The target is a nucleotidyltransferase domain-containing protein from Enterobacteriaceae.

Target sequence: MKALVIFGSTARNERSFDSDIDMLGVYDKEKILSVSKESVSLFLYPETTLREKMVSGDLFALHLVKESIPIYGSDIIKDIYGSFKYKESYIV

Starting antibody Fv, numbered sequentially along each chain: VH: EVQLVESGGGLVQPGRSLRLSCTASGFTFSDYRMSWVRQAPGKGLEWVAEIINLFIDEHTEYAESVKGRFTISRDDSKSIVYLQMNSLRTEDTALYYCTRDSQSDNMLYGDVVSYMDVWGKGTTVTVSS VL: DIQMTQSPSSVSASVGDRVTITCRASQSISDDLNWYQQKPGKAPKLLIYAASKLQSGVPSRFSGSGSGTDFTLTISSLQPEDFASYFCQQSYTDSDTFGGGTKVEME

The predicted pose of the binder on its target:
């Protein structure tokens, strides 16, 4: 695993007692996966997939850029997030 | 009991559209990647599309043979996955299976393998003039 | 897309025979390779995941091996209920491609 970030309510310091801790891992395989254990949800993203979402201005990528907090691999995260490009409009 | 039930198949003319549905029960639907796999008569298995919801992210992938014509979607509140099939061709004739994609969860993070552990019985699509 | 080349396309065998089916990936897929069994008129059934791990309820005569590009499914002593088609499937990418299948039929 190349990098790890916290996002969602935990990153916004808004965690309630029944909220999961949301994490995103940048990893070496080529499939998006999710792993849940106790109160933690870990979303595993290929670096290539995450870069594609950044370049396309994907809404999830925007949330990561705005709200995620790197735990480790911050140089890789800075590089990936630096490729982010805004869309002309967003659909919720 | 974990179940997947496909519906919406039928006989249609080339160029027309069909919408397949797969109703899931017996598990927490929102936790799982869902896929469509098809099998032409007397042929092997062909993956068609997959969908996974990750927080606010909805990630979809398509086989090249259906990209731009088929759309996979899901409604987690109803535990249903859909396949909208537009511009149908005779080569789309197949039995369409819905699958639940599970993953090994006893591994360290980053060492996870996905597999199709539950299959429906399928719904038949015939594209013929 | 990753190409999955499965061989042989068919095999004629007798009860008690050792049957070996191979699957080759066009690039390394680590151990992200699954095996499915399909009996006539039925949906496929998972046998082996992660190249070598046996799904619950699958008889121990089934085994899988390999990593990277070359993978093998072995039936150590063929039983009457094992006459079926077998498919490998890579799950390394978001494009879950299948091999062409191997039909195991009675000699």
């Amino acid at each position: 695993m190349k990098a790890l970030v916290i996002f969602g309510s935990t990153a916004r310091n808004e965690r309630s007692f029944d909220s999961d801790i949301d994490m995103l891992g940048v990893y070496d395989k080529e499939k998006i996966l999710s792993v849940s254990k106790e109160s933690v949800s870990l979303f595993l993203y290929p670096e290539t997939t995450l870069r594609e979402k950044m370049v396309s201005g994907d809404l999830f990528a925007l949330h990561l850029v705005k709200e995620s907090i790197p735990i480790y691999g911050s140089d890789i995260i800075k590089d990936i997030y630096g490729s982010f490009k805004y869309k002309e409009s967003y659909i919720v | 009991e974990v179940q997947l039930v496909e519906s919406g198949g039928g006989l249609v003319q080339p160029g027309r559209s069909l919408r397949l549905s797969c109703t899931a029960s017996g598990f927490t639907f929102s936790d799982y990647r869902m896929s469509w796999v098809r099998q032409a008569p007397g042929k092997g298995l062909e993956w068609v599309a997959e969908i996974i919801n990750l927080f606010i992210d909805e990630h979809t992938e398509y086989a090249e043979s259906v990209k731009g014509r088929f759309t996979i979607s899901r409604d987690d509140s109803k535990s249903i996955v859909y396949l909208q099939m537009n511009s149908l061709r005779t080569e789309d004739t197949a039995l369409y299976y819905c699958t639940r994609d599970s993953q090994s969860d006893n591994m360290l993070y980053g060492d996870v393998v996905s597999y199709m552990d539950v299959w429906g019985k399928g719904t038949t699509v015939t594209v013929s003039s | 897309d990753i190409q999955m080349t499965q061989s042989p396309s068919s095999v004629s065998a007798s009860v008690g025979d050792r049957v070996t089916i191979t699957c080759r990936a066009s690039q390394s897929i680590s151990d992200d390779l699954n095996w499915y069994q399909q009996k006539p008129g039925k949906a496929p059934k998972l046998l082996i995941y992660a190249a070598s791990k046996l799904q619950s309820g699958v008889p121990s005569r089934f085994s899988g091996s390999g990593s990277g590009t070359d993978f093998t499914l072995t039936i150590s002593s063929l039983q009457p209920e094992d006459f079926a088609s077998y498919f490998c499937q890579q799950s390394y990418t978001d494009s879950d491609t299948f091999g062409g299948g191997t039909k195991v039929e009675m000699e």

Every structure and binding outcome here is a computed prediction, with no measurement behind it.

## Design 1

Q: In the antibody's heavy chain (H:), H:Glu50 of CDR-H2 forms a salt bridge with target Lys31. In the light chain (L:), L:Ser91 of CDR-L3 grazes that lysine. Is a variant with H:Glu50Trp and L:Ser91Gln predicted to gain or lose affinity?

A: It loses a great deal of predicted affinity, and no reliable pose emerges. Removing the salt bridge is a plausible cause, but either substitution could contribute.

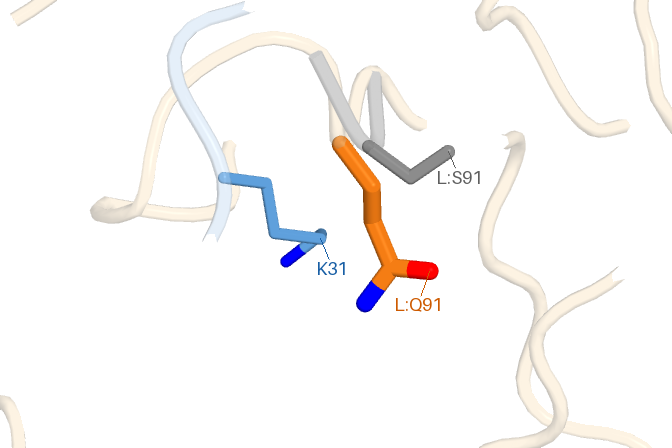
L:Ser91Gln is overlaid on the earlier pose beside target Lys31, with the old side chain gray, the new one orange and the target blue. These views use one predicted model apiece and draw its polar contacts as dashes; a bond that most other predictions lack is treated as absent in the text.

## Design 2

Q: H:Asn53 in CDR-H2 has no steady contact, while L:Asp94 in CDR-L3 rests against target Lys31 and hydrogen-bonds to the Ile32 backbone. Would H:Asn53His with L:Asp94Ala tighten or loosen the modelled grip?

A: Tighten it, making this the current lead. H:His53 also lacks a steady contact, while L:Ala94 forms a backbone-to-backbone hydrogen bond with target Glu30. Alanine may let the loops fit together better, though neither substitution is tested alone.

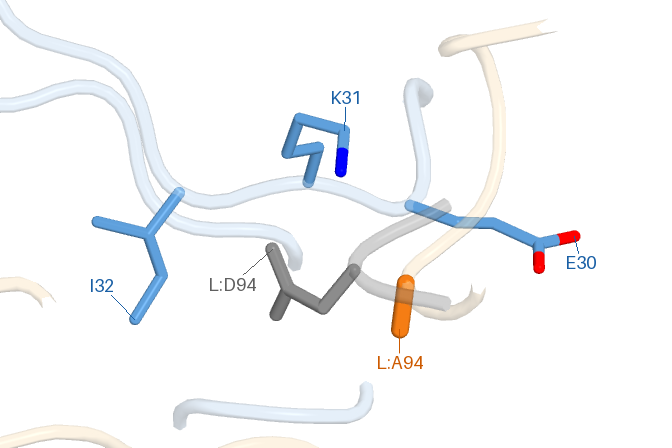
L:Asp94Ala is shown with target Glu30, Lys31 and Ile32.

## Design 3

Q: H:Asp57 in CDR-H2 hydrogen-bonds to target Tyr45, pairs with Lys53 and touches Phe60, but lies near the like-charged Asp58. Which way does H:Asp57Lys shift predicted affinity?

A: Downward. The lysine pairs with target Asp58 but gives up the other contacts. One new salt bridge apparently cannot replace that network.

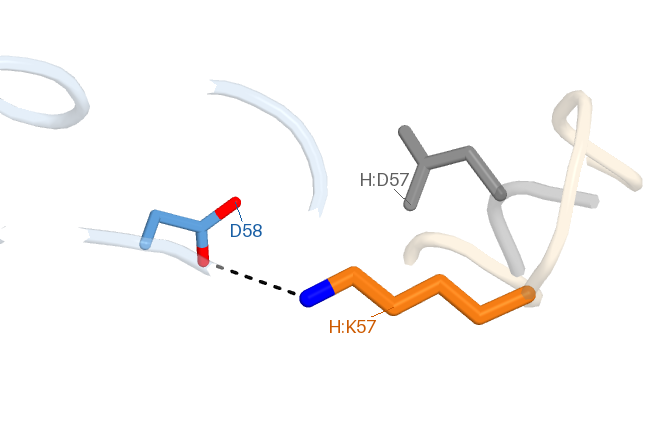
H:Asp57Lys appears near target Asp58, with the old binder overlaid on the new pose.

## Design 4

Q: H:Glu50 still pairs with target Lys31. Does H:Glu50Tyr gain or lose predicted affinity against the current lead?

A: It loses. Tyrosine only brushes target Lys31 and Ile32. Both designs with an aromatic ring here fare poorly, suggesting that the negative charge matters.

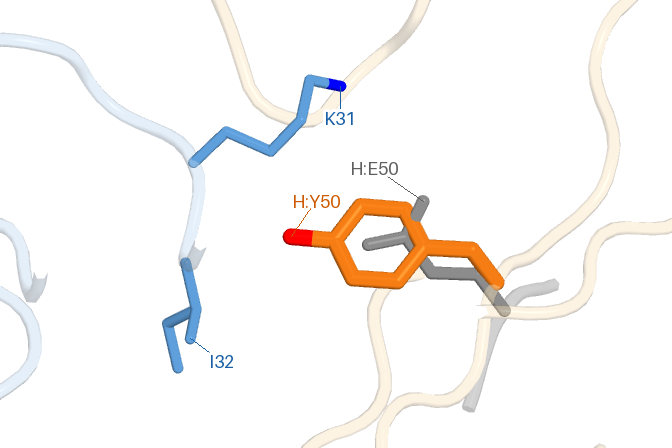
H:Glu50Tyr is shown with target Lys31 and Ile32.

## Design 5

Q: H:Tyr109 in CDR-H3 lies against target Met1. Would H:Tyr109Asn tighten or loosen the predicted grip?

A: Likely neither, so the current lead stays. Asparagine finds no lasting partner, which suggests that the contact with target Met1 contributes little.

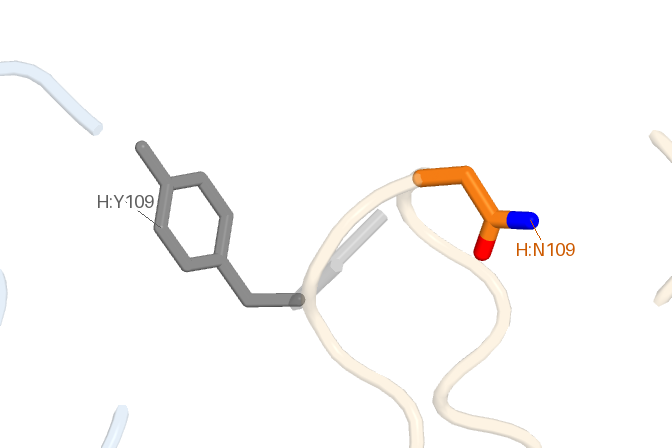
H:Tyr109Asn is shown with the old binder overlaid on the new pose and no target residue close enough to draw.

## Design 6

Q: H:Ile56 in CDR-H2 nestles against target Leu59, Phe60 and His63, and H:Tyr109 touches target Met1. In which direction do H:Ile56Leu and H:Tyr109Glu move affinity?

A: Predicted affinity stays about level, and neither is kept. H:Leu56 touches only target His63, and H:Glu109 has no steady contact. Gains elsewhere, including backbone hydrogen bonds from L:Ala94, may offset the lost packing.

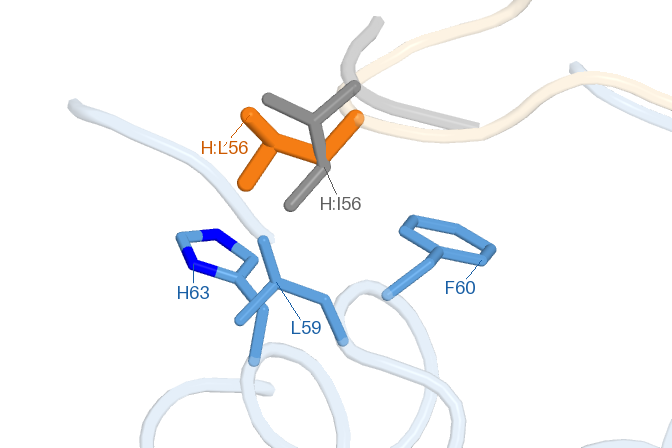
H:Ile56Leu is shown with target Leu59, Phe60 and His63.

## Design 7

Q: L:Asp32 in CDR-L1 forms a salt bridge with Lys29 in a target loop. Does L:Asp32Glu bring a gain or a loss in affinity?

A: Neither is predicted, and aspartate stays. Glutamate makes the same bridge, so charge seems to matter more than length here.

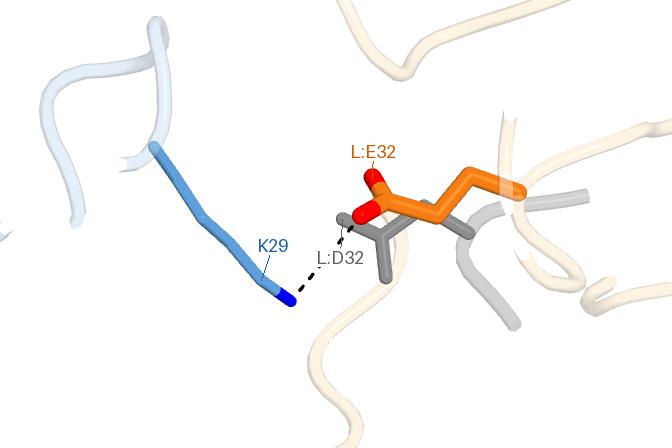
L:Asp32Glu appears beside target Lys29.

## Design 8

Q: H:Arg33 in CDR-H1 presses against the like-charged target Lys31 and hydrogen-bonds to the Ile32 backbone. Would H:Arg33Gln strengthen or weaken the modelled hold?

A: Probably neither, so arginine remains. Glutamine touches target Leu33 and bonds to the Ser34 backbone, while H:Asp57 loses its contacts with target Tyr45. That loss may cancel any relief from charge repulsion.

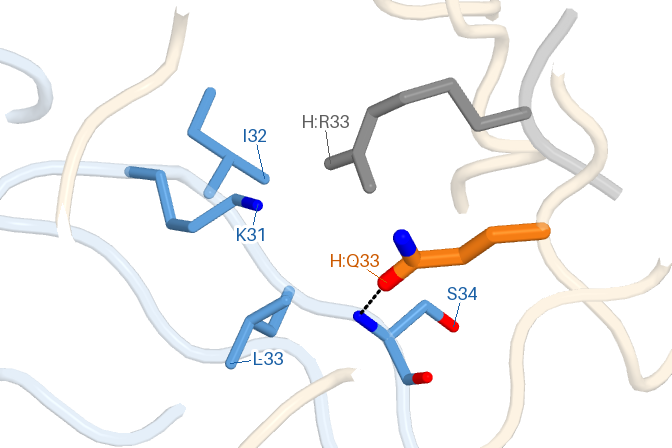
H:Arg33Gln is shown with target Lys31, Ile32, Leu33 and Ser34.

## Design 9

Q: H:Gln103 in CDR-H3 touches Ser34 on a target strand and hydrogen-bonds to its backbone. Which way does H:Gln103Val shift affinity?

A: Upward; predicted affinity rises, and this becomes the current lead. Valine settles against target Leu33 and Val35. Alternate side chains on a strand point the same way, so these two offer a hydrophobic patch, and covering it probably outweighs the lost hydrogen bond.

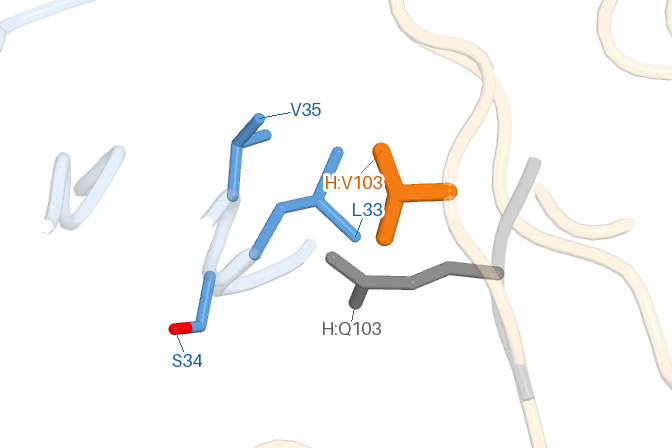
H:Gln103Val is shown with target Leu33, Ser34 and Val35.

## Design 10

Q: H:Val113 in CDR-H3 only just reaches target Lys29. Is H:Val113Phe expected to gain or lose affinity?

A: A loss is predicted. The ring makes no better contact with that lysine, and L:Ala94 loses a backbone hydrogen bond to target Lys31. The added bulk may disturb the neighbouring loops.

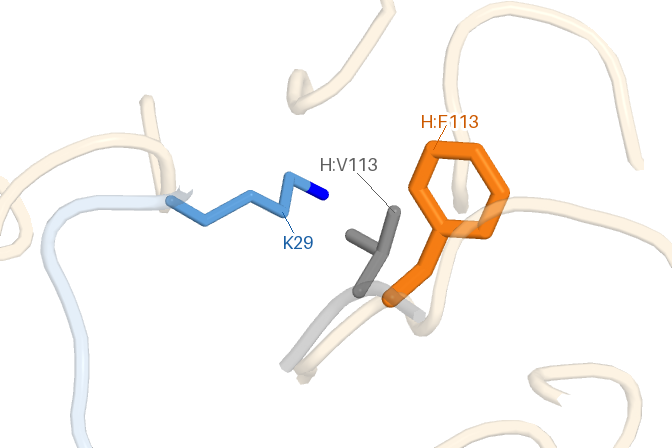
H:Val113Phe appears near target Lys29.

## Design 11

Q: H:Ile52 in CDR-H2 skims target Ile32, Leu33 and Ser34. Would H:Ile52Asn tighten or loosen the predicted grip?

A: Tighten it, and this becomes the current lead. Asparagine lies against target Ile32 and hydrogen-bonds to its backbone, a role H:Arg33 gives up. H:His53 gains a bond to target Ser34, and H:Leu54 replaces H:Phe55 against target Phe60. A small amide seems to suit this exposed backbone, to which an isoleucine side chain cannot hydrogen-bond.

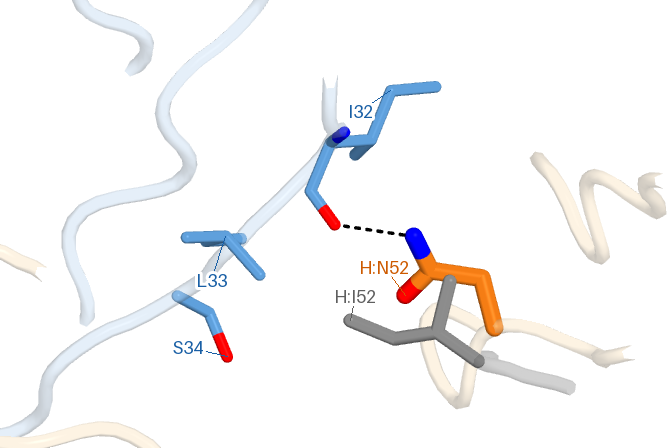
H:Ile52Asn is shown with target Ile32, Leu33 and Ser34.

## Design 12

Q: L:Tyr92 in CDR-L3 makes only glancing contact with target Glu30. Where does L:Tyr92Lys send predicted affinity?

A: Downward. Lysine brushes target Glu30 and Lys31 without forming a salt bridge, and H:Asn52 loses its bond to the target backbone. Another positive charge may be unwelcome beside this lysine-rich loop.

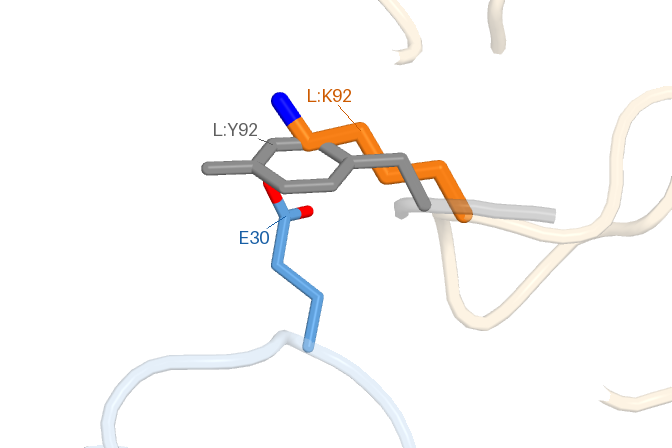
L:Tyr92Lys appears beside target Glu30.

## Design 13

Q: In CDR-H3, H:Asp105 has no steady contact, and H:Tyr109 now leans on target Leu42. Does combining H:Asp105Pro and H:Tyr109Pro gain or lose affinity?

A: It loses predicted affinity. H:Pro105 finds no steady partner and H:Pro109 touches target Met1 and Leu44, while H:Asn52 loses its contacts with target Ile32. Proline restricts the backbone, so the pair may bend the loop unfavorably.

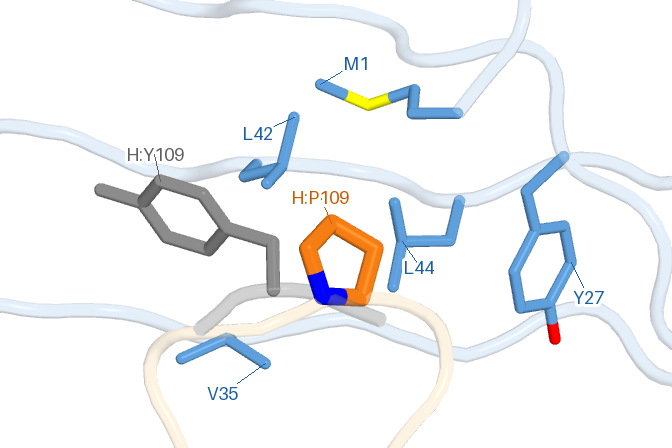
H:Tyr109Pro is shown with target Met1, Tyr27, Val35, Leu42 and Leu44.

## Design 14

Q: L:Thr93 in CDR-L3 sits against target Glu30, and its backbone hydrogen-bonds to target Lys31. Would L:Thr93Ala firm up or relax the modelled grip?

A: Likely neither, and threonine stays. Alanine drops the packing but keeps the backbone bond, which seems the more important contact.

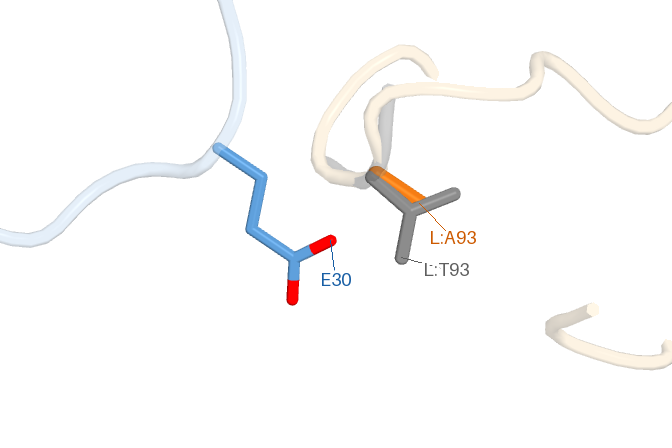
L:Thr93Ala appears beside target Glu30.

## Design 15

Q: H:Asp105 has no lasting partner on the target. In which direction does H:Asp105Pro alone shift affinity?

A: Predicted affinity drops steeply. Proline makes no steady contact either, but H:Asn52 loses its packing with target Ile32, as does H:Ser114 with target Lys31. Direct contacts do not explain so large a drop. Both designs containing this proline suffer, hinting at an effect on loop shape that H:Tyr109Pro may soften.

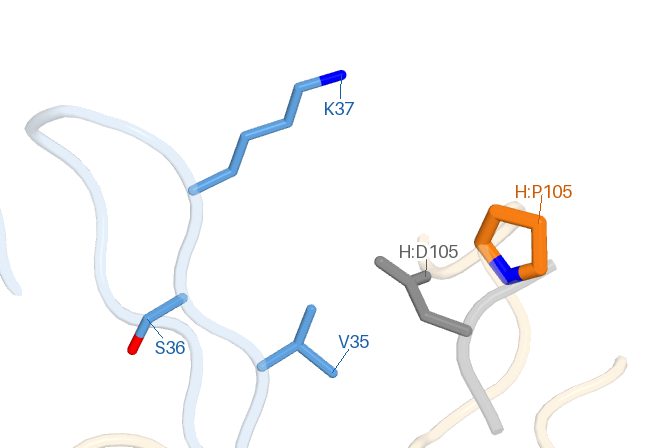
H:Asp105Pro is shown with target Val35, Ser36 and Lys37.

## Design 16

Q: H:Ile56 rests on the target's helical Phe60 and His63, and L:Ser91 grazes target Lys31. Is H:Ile56Trp with L:Ser91Glu predicted to gain or lose affinity?

A: To lose it. H:Trp56 touches target Phe43 and Phe60 but leaves His63, while L:Glu91 forms a salt bridge with target Lys31. The ring may crowd H:Leu54 off target Phe60, and a lysine with two acidic partners may gain little from a third. The two effects cannot be separated here.

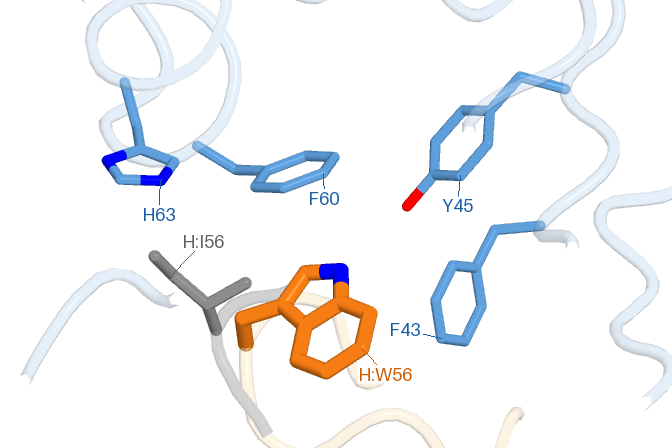
H:Ile56Trp is shown with target Phe43, Tyr45, Phe60 and His63.

## The resulting antibody

Design 11 is the best overall, carrying H:Ile52Asn, H:Asn53His, H:Gln103Val and L:Asp94Ala. It is predicted to bind far better than the starting antibody, with moderate confidence in the modelled interface.

Final sequence: VH: EVQLVESGGGLVQPGRSLRLSCTASGFTFSDYRMSWVRQAPGKGLEWVAEINHLFIDEHTEYAESVKGRFTISRDDSKSIVYLQMNSLRTEDTALYYCTRDSVSDNMLYGDVVSYMDVWGKGTTVTVSS VL: DIQMTQSPSSVSASVGDRVTITCRASQSISDDLNWYQQKPGKAPKLLIYAASKLQSGVPSRFSGSGSGTDFTLTISSLQPEDFASYFCQQSYTASDTFGGGTKVEME

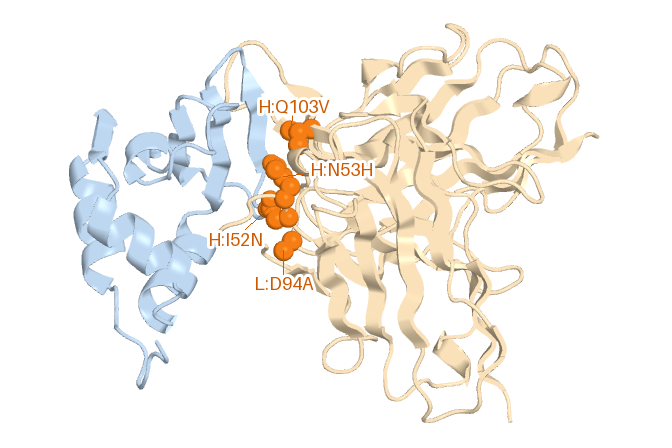
The final complex shows the target in pale blue and the binder in pale orange, with substituted side chains as orange spheres.

## What this target wants

The predictions favor acidic partners for the target's lysines: H:Glu50 and L:Asp96 for Lys31, H:Asp57 for Lys53, and either L:Asp32 or L:Glu32 for Lys29. Along the target's loop and strand from Glu30 to Val35, they favor hydrogen bonds from the side chain of H:Asn52, from H:His53, and from the backbones of L:Thr93 and L:Ala94.

Moderately sized hydrophobic side chains supply much of the modelled packing. H:Val103 and H:Val112 cover target Leu33, while H:Leu54 and H:Ile56 share the patch formed by target Phe43, Phe60 and His63.

The predictions argue against an aromatic ring in place of H:Glu50 or H:Val113, lysine in place of H:Asp57 or L:Tyr92, and pairing H:Ile56Trp with L:Ser91Glu. They strongly disfavor proline in place of H:Asp105, even though that position makes no steady contact with the target.